# Side-chain swaps in a minibinder against an XRE family transcriptional regulator

Target, an XRE family transcriptional regulator or one domain of it: MDSASELRERVKTMRRSAMAAALRNINLHVFKSKASAKQLSEYVADRLEVEPIEVRLWLIGEGVPESHVAGLLAVLNENSVWARHQLLPSERLAKAYEEDLYA

Starting binder, 86 residues: MDELEKIISGSGGDKSMSQLIDEFFKLLWEDFLKKYEKMDLKKKIKVVKKFRKLLKGFKEEGVKSPVLDEVMEKAKELEEEAKKAA

Predicted structure:
């Protein structure tokens, strides 16, 4: 396996882990750690105006898409202090490594 | 449903976010160095400057990692070495 492919898989793993941490944070602060994964998916989906299946796919896929980062941060920051980097890594920085560095 | 609950809970020995971040930068450094060592001097100077900019970008986003700090220091040393050889 080449190192670029391994780096891409690490980025996806980090983004999935960040999405899971975001849901845990919401569960803690909004639901007193009593919500199911289904309830968390539905809550976030309602707030972001997406379908619950999309939220679940983020959790097993590549984390929150760039188009929804600001929305998810707004939800998190109602009860916490989250910065953009905590949903890391940024697609822009990962893309710069792949496209710009060795050109 | 149990798979999603498990993923969200993080139970079962999953690596921490801090650990994942450290491992990412270790891999990034290993990949960079492997390619860098094969470059001629002119390319080395150009590429290491770009690599340092990339690392600074991660820090500017607020990423905290001892490994990132180590890689930034090593990259600075590589740039200094390449400029002296020029």
């Amino acid at each position: 396996m080449d190192s670029a492919s391994e780096l891409r898989e690490r980025v996806k793993t980090m983004r999935r882990s960040a999405m899971a941490a975001a849901l845990r944070n919401i569960n803690l602060h909004v639901f007193k750690s009593k919500a199911s994964a289904k309830q968390l998916s539905e809550y976030v989906a309602d707030r972001l105006e997406v379908e619950p299946i999309e939220v679940r796919l983020w959790l097993i896929g590549e984390g929150v898409p760039e188009s929804h980062v600001a929305g998810l941060l707004a939800v998190l920051n109602e009860n916490s202090v989250w910065a953009r980097h905590q949903l890391l890594p940024s697609e822009r920085l990962a893309k710069a490594y792949e496209e710009d560095l060795y050109a | 449903m149990d798979e999603l609950e498990k993923i969200i809970s993080g139970s079962g020995g999953d690596k921490s976010m801090s650990q994942l971040i450290d491992e990412f930068f270790k891999l990034l450094w290993e990949d960079f160095l492997k390619k860098y060592e094969k470059m001629d001097l002119k390319k080395k100077i150009k590429v290491v400057k770009k690599f340092r900019k990339l690392l600074k970008g991660f820090k500017e986003e607020g990423v905290k990692s001892p490994v990132l700090d180590e890689v930034m220091e090593k990259a600075k040393e590589l740039e200094e070495e390449a400029k002296k050889a020029a």

In the starting complex, binder helix 1 lay against target Leu23, Ala37, Leu40 and Leu59. Helix 2 ran along the target surface from Ser3 to Ala18 and, with helix 3, covered target Leu93, Tyr97, Leu101 and Tyr102. All structures and binding changes here were computed, not measured.

## 1. Met17 to Phe, Lys43 to Arg

Against the starting binder, this mutant was at a disadvantage in predicted binding and was dropped. Met17 had rested on target Ser17 and Ala18, while Lys43 only grazed the target's C-terminus. A rigid ring may fit poorly at position 17, but the mutant could not be placed reliably.

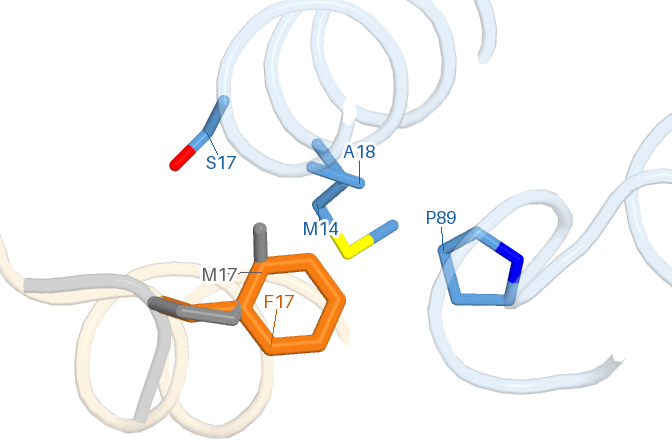
Binder Met17 to Phe near target Met14, Ser17, Ala18 and Pro89, with the old side chain gray, the new one orange and target residues blue. These views use one predicted model apiece and draw its polar contacts as dashes; some don't hold up in repeat predictions, and the text doesn't count them.

## 2. Phe58 to Tyr, Val63 to Gln

Introduced together, these swaps greatly improved predicted affinity, and the mutant became the best design so far. Tyr58 kept the ring's contact with target Leu93 and also reached Ser90. Gln63 gave up valine's contact with target Leu88 to lie against His85 and hydrogen-bond to it. Polar groups plausibly suit this partly polar patch, though neither swap was tested alone. Binder Met17, Phe24 and Phe25 also gained contacts, with target Pro89, Ala94 and Leu93 respectively.

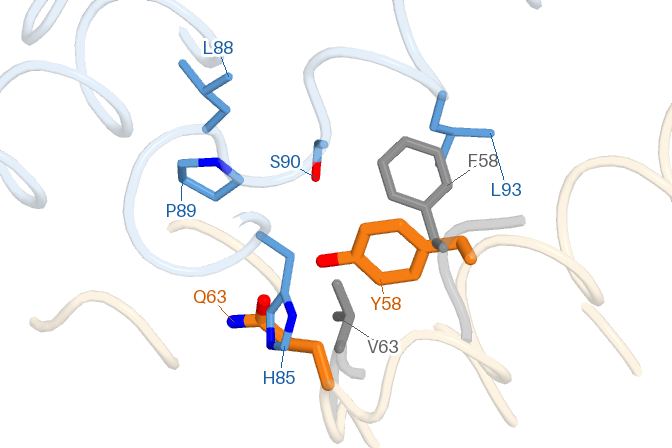
Binder Phe58 to Tyr and Val63 to Gln, with target His85, Leu88, Ser90 and Leu93.

## 3. Leu4 to Trp, Phe32 to Ile

These swaps left a much weaker predicted binder and were not kept. Trp4 retained leucine's contacts with target Arg56 and Leu59 and extended to Leu23, Ala37 and Ser41. However, binder Ile8 lost its packing against target Arg24 and Ala37, perhaps displaced by the large ring. Ile32 still touched target Tyr97 but no longer reached Leu101.

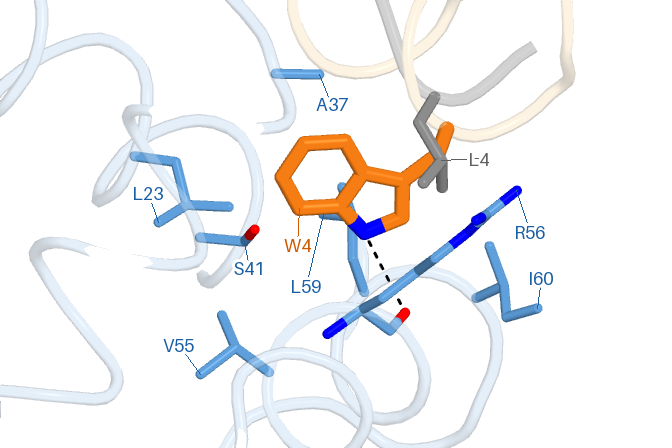
Binder Leu4 to Trp, with target Leu23, Ala37, Arg56 and Leu59.

## 4. Glu5 to Trp, Phe32 to Leu

In predicted binding, the best design so far held a large advantage over this mutant. Trp5 touched target Ala37 but lost glutamate's hydrogen bond to that residue's backbone and its contact with Ser36. Leu32 exchanged packing on target Tyr97 and Leu101 for Tyr102. Either change could have loosened the interface.

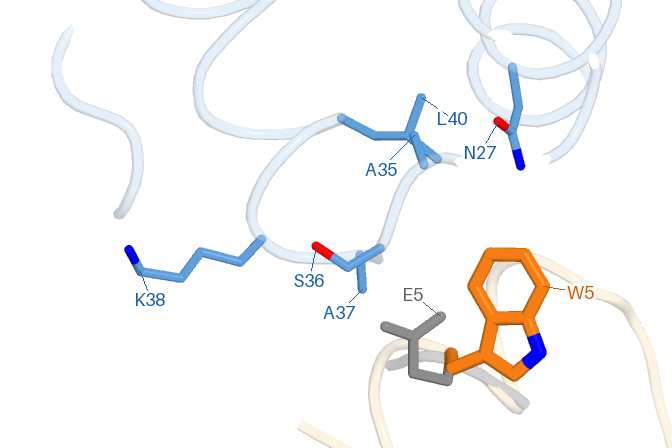
Binder Glu5 to Trp, with target Ser36, Ala37 and Lys38.

## 5. Phe24 to Tyr, Phe32 to Leu

With this pair, modelled affinity was severely compromised. Tyr24 stayed against target Leu7, Val11 and Met14 but lost Ser90 and Ala94, suggesting that a hydroxyl fits badly in this largely nonpolar pocket. Leu32 hardly reached the target, so the cost could not be assigned to one swap.

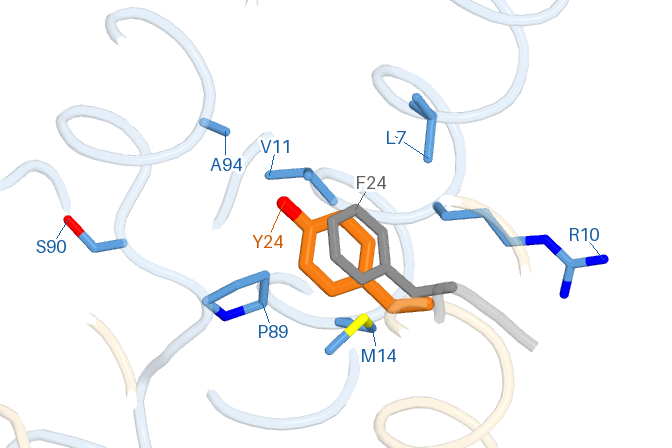
Binder Phe24 to Tyr, with target Leu7, Val11, Met14, Ser90 and Ala94.

## 6. Glu23 to His, Phe32 to Met

Swapping in these residues was predicted to weaken binding sharply, and no dependable complex emerged. Glu23 had formed a salt bridge with target Arg10, which histidine could not replace. Methionine probably also lacked the broad face that Phe32 had offered target Tyr97 and Leu101.

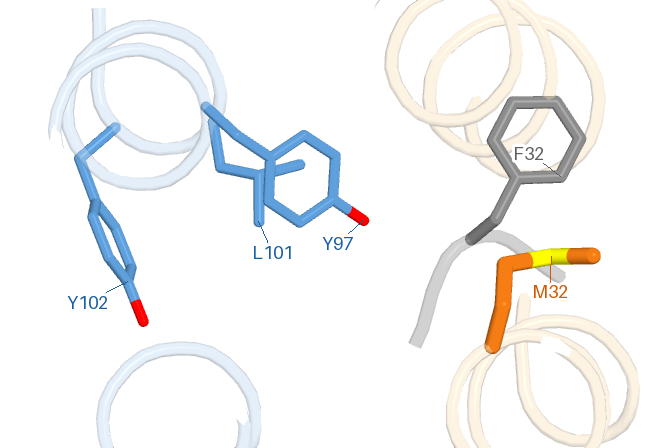
Binder Phe32 to Met, with target Tyr97, Leu101 and Tyr102.

## 7. Glu5 to Asp, Phe25 to His

Here the advantage in predicted binding went to the mutant, which became the best design so far. The shorter Asp5 kept the hydrogen bond to the backbone of target Ala37 while shedding its packing there and on Ser36. His25 traded a nonpolar contact with target Leu93 for a hydrogen bond to Ser90, and binder Ile21 gained target Pro89. The new bond may have helped, although the swaps were not separated.

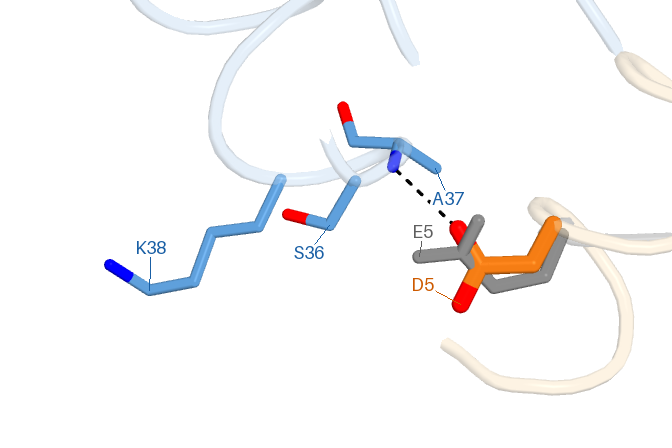
Binder Glu5 to Asp, with target Ser36, Ala37 and Lys38.

## 8. Ser9 to Tyr, Leu20 to Trp

Introducing these aromatic residues greatly reduced computed affinity, so they were discarded. Ser9 had only brushed target Arg24, whereas Tyr9 lay against it and hydrogen-bonded to Asn27 and the Ala35 backbone. Trp20 touched target Thr13 and Met14, as leucine had. Binder Met1, Ile8 and Met17 each lost some packing, so the added bulk may have disturbed the fit.

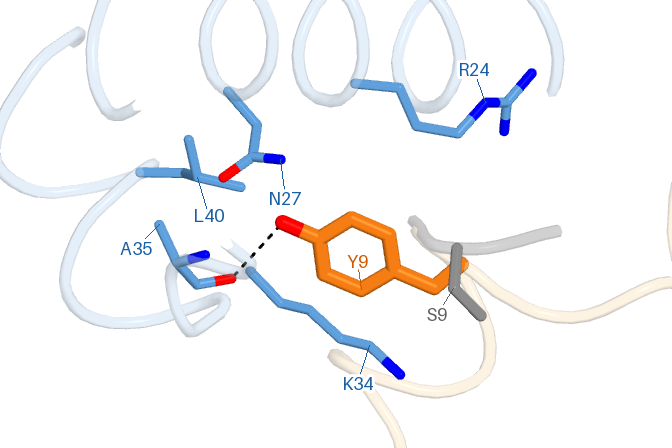
Binder Ser9 to Tyr, with target Arg24, Asn27, Lys34 and Ala35.

## 9. Met1 to Leu, Asp31 to Glu

These swaps produced a far weaker predicted binder. Leu1 kept target Lys38 but lost methionine's contacts with Ala37 and Arg56. Asp31 had hydrogen-bonded to target Ser3 and Tyr97 and touched Leu7, but Glu31 engaged only Ser3. The extra methylene probably carried the carboxylate out of its bridging position.

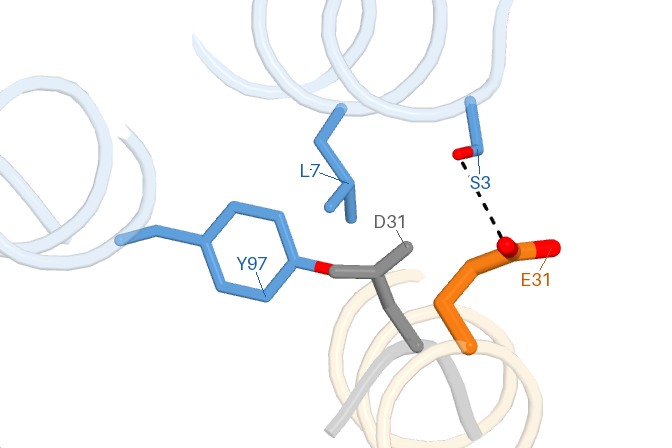
Binder Asp31 to Glu, with target Ser3, Leu7 and Tyr97.

## 10. Met39 to Phe, Gly57 to Ala

This mutant roughly tied with the best design so far in predicted binding and was not carried forward. Phe39 lay against target Tyr102 as methionine had, suggesting that either hydrophobic side chain could serve. Neither glycine nor alanine at position 57 touched the target consistently.

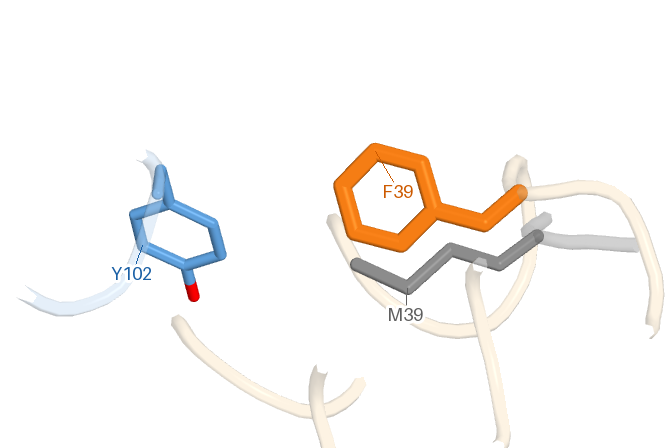
Binder Met39 to Phe, with target Tyr102.

## 11. Met17 to Tyr, Lys35 to Met

With these swaps, expected affinity fell steeply, and the binder's position became uncertain. Met17 had spanned target Ser17, Ala18 and Pro89, and Lys35 had leaned on Tyr102. As in mutant 1, a ring may have been too inflexible at position 17, though the second swap could also have contributed.

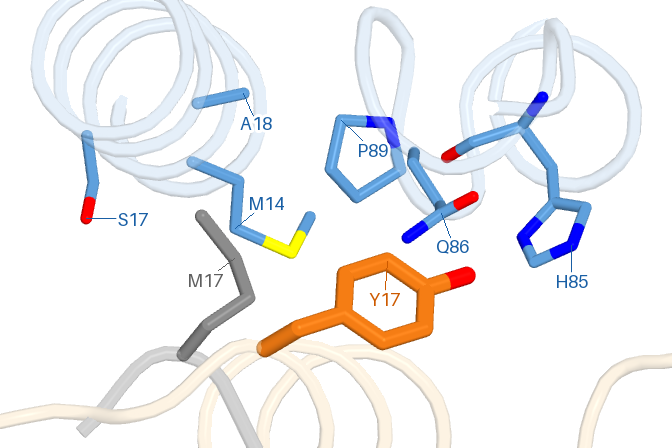
Binder Met17 to Tyr, laid onto the earlier design's pose, with target Ser17, Ala18 and Pro89.

## 12. Met1 to Val, Leu28 to Phe

The swaps left a binder predicted to hold the target much less tightly. The short Val1 made no lasting target contact. Phe28 kept target Leu7 but exchanged Leu93 and Tyr97 for Leu101, while binder His25 lost its bond to target Ser90. The larger ring may have shifted helix 2.

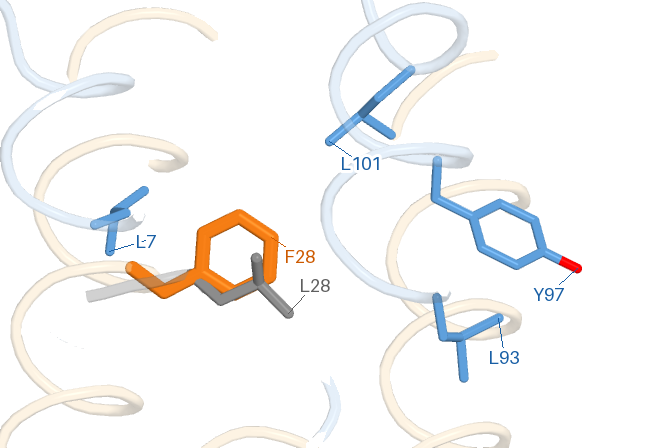
Binder Leu28 to Phe, with target Leu7, Leu93, Tyr97 and Leu101.

## 13. Tyr58 to His, Gln63 to Leu

Predicted binding favored the best design so far over this mutant. In that design, Tyr58, Gln63 and His25 all hydrogen-bonded to target Ser90. His58 kept only target Leu93, Leu63 moved from His85 to Pro89, and binder His25 lost its bond too. Dismantling this polar network was a likely cause.

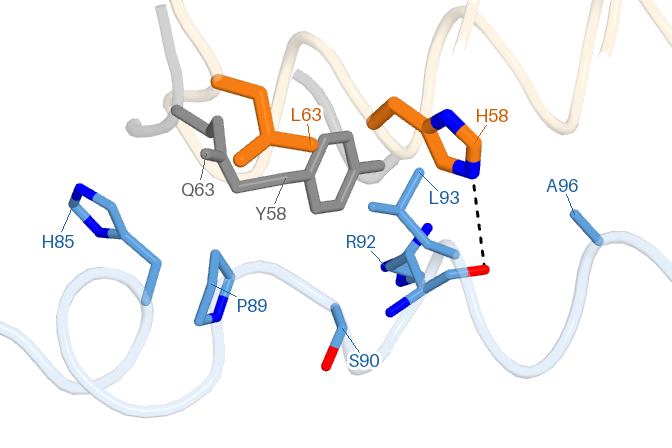
Binder Tyr58 to His and Gln63 to Leu, with target His85, Pro89, Ser90 and Leu93.

## 14. Leu27 to Glu, Lys50 to Glu

Introduced into the binder, these acids badly compromised modelled affinity and yielded no trustworthy structure. Leu27 had rested against target Glu6 and Arg10. Lys50 had touched target Leu101 and hydrogen-bonded to the Asp100 backbone. Each new carboxylate would sit near a target acid, making repulsion plausible.

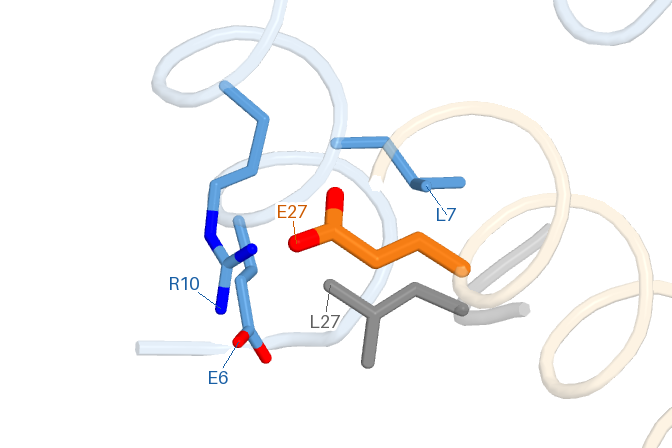
Binder Leu27 to Glu, laid onto the earlier design's pose, with target Glu6, Leu7 and Arg10.

## 15. Ile8 to Thr, Leu54 to Ser

Swapping in these small polar residues gave a weaker predicted binder. Ile8 had filled a pocket formed by target Leu23, Arg24, Ala37, Leu40 and Leu59, of which Thr8 reached only Leu23 and Leu40. Ser54 largely lost leucine's packing on target Ala96 and Leu101. Both swaps probably left nonpolar surface uncovered.

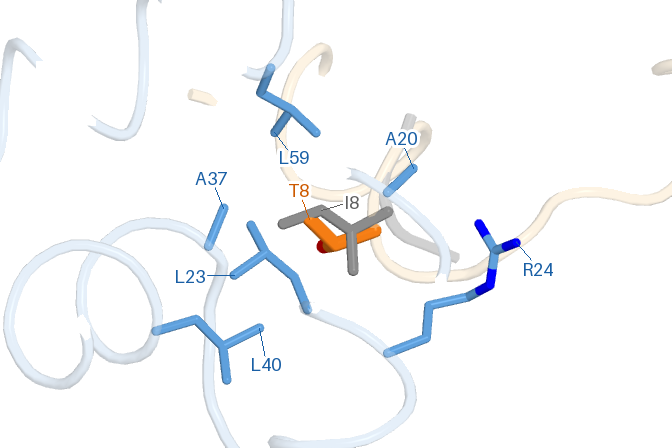
Binder Ile8 to Thr, with target Leu23, Arg24, Ala37, Leu40 and Leu59.

## 16. Met17 to Ala, Leu55 to Met

The best design so far outperformed this mutant by a wide margin in computed binding. Alanine was probably too short to span target Ser17, Ala18 and Pro89. Leu55 had touched target Leu93, but without a reliable complex, the effect of methionine there remained unclear.

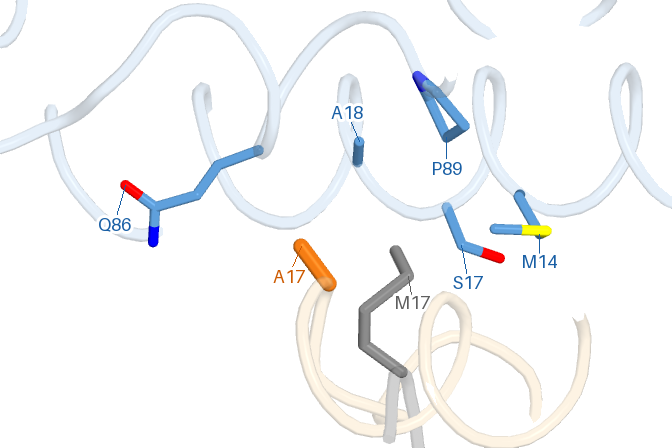
Binder Met17 to Ala, with target Ser17, Ala18 and Pro89.

## 17. Ile8 to Met, Leu20 to Tyr

Predicted affinity dropped sharply with this pair, and the binding arrangement was unresolved. Methionine, though nonpolar, may have lacked the branched shape suited to the pocket around target Leu23 and Leu40. Tyr20, like tryptophan earlier, may have been too bulky against target Thr13 and Met14.

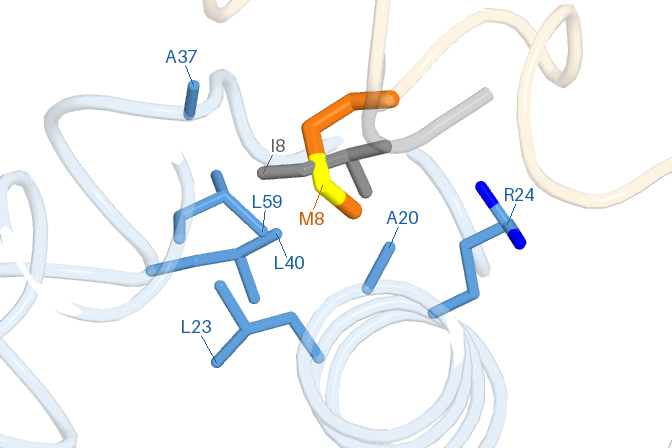
Binder Ile8 to Met, with target Leu23, Ala37, Leu40 and Leu59.

## 18. Ile8 to Asp, Leu27 to Asp

These swaps left a much weaker predicted binder. Asp8 kept a backbone hydrogen bond to target Arg24 but lost all of isoleucine's packing, as expected for a charge at a nonpolar pocket. Asp27 lost contact with target Glu6 and gained a salt bridge with Arg10, which evidently did not offset the losses.

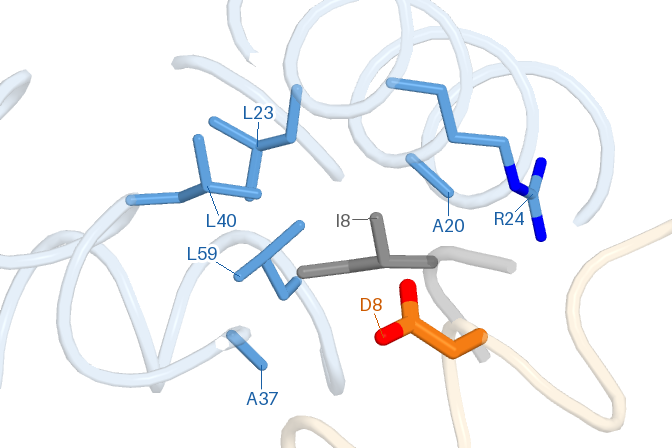
Binder Ile8 to Asp, with target Leu23, Arg24, Leu40 and Leu59.

## The resulting design

Mutant 7 was best overall, with a confidently modelled interface and far stronger predicted binding than the start. It carried Glu5 to Asp, Phe25 to His, Phe58 to Tyr and Val63 to Gln.

Final sequence: MDELDKIISGSGGDKSMSQLIDEFHKLLWEDFLKKYEKMDLKKKIKVVKKFRKLLKGYKEEGQKSPVLDEVMEKAKELEEEAKKAA

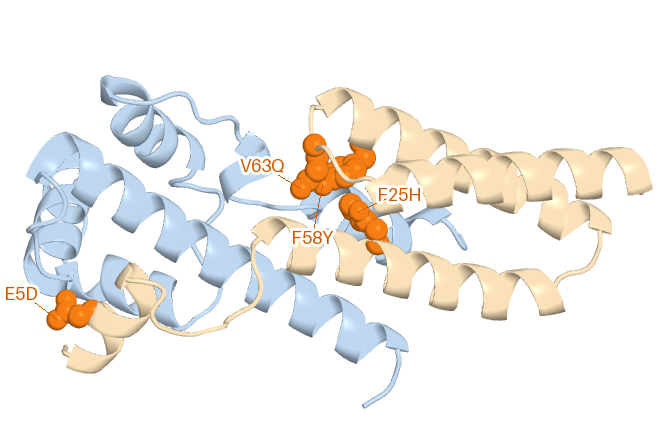
The final complex, with the target pale blue, the binder pale orange and side chains that differ from the start as orange spheres.

## What the predictions favor

Because swaps came in pairs, preferences at single positions remain inferences. The predictions favored closely fitted nonpolar binder residues: Ile8 in the target's Leu23, Leu40 and Leu59 pocket, Phe24 against Leu7, Val11 and Met14, and Leu28, Phe32 and Leu54 over the surface from Leu93 to Leu101. Flexible methionines suited binder positions 1 and 17, while position 39 also tolerated phenylalanine.

Polar groups were favored where they had partners: binder His25, Tyr58 and Gln63 around target Ser90, Asp31 between target Ser3 and Tyr97, Glu23 beside target Arg10, and Asp5 at the target Ala37 backbone.

The predictions argued against larger rings at binder positions 4, 17, 20 and 28, a hydroxyl at 24, nonaromatic residues at 32, polar residues at 8 and 54, and acids at 27 and 50. New contacts did not improve predicted binding when established packing was lost alongside them.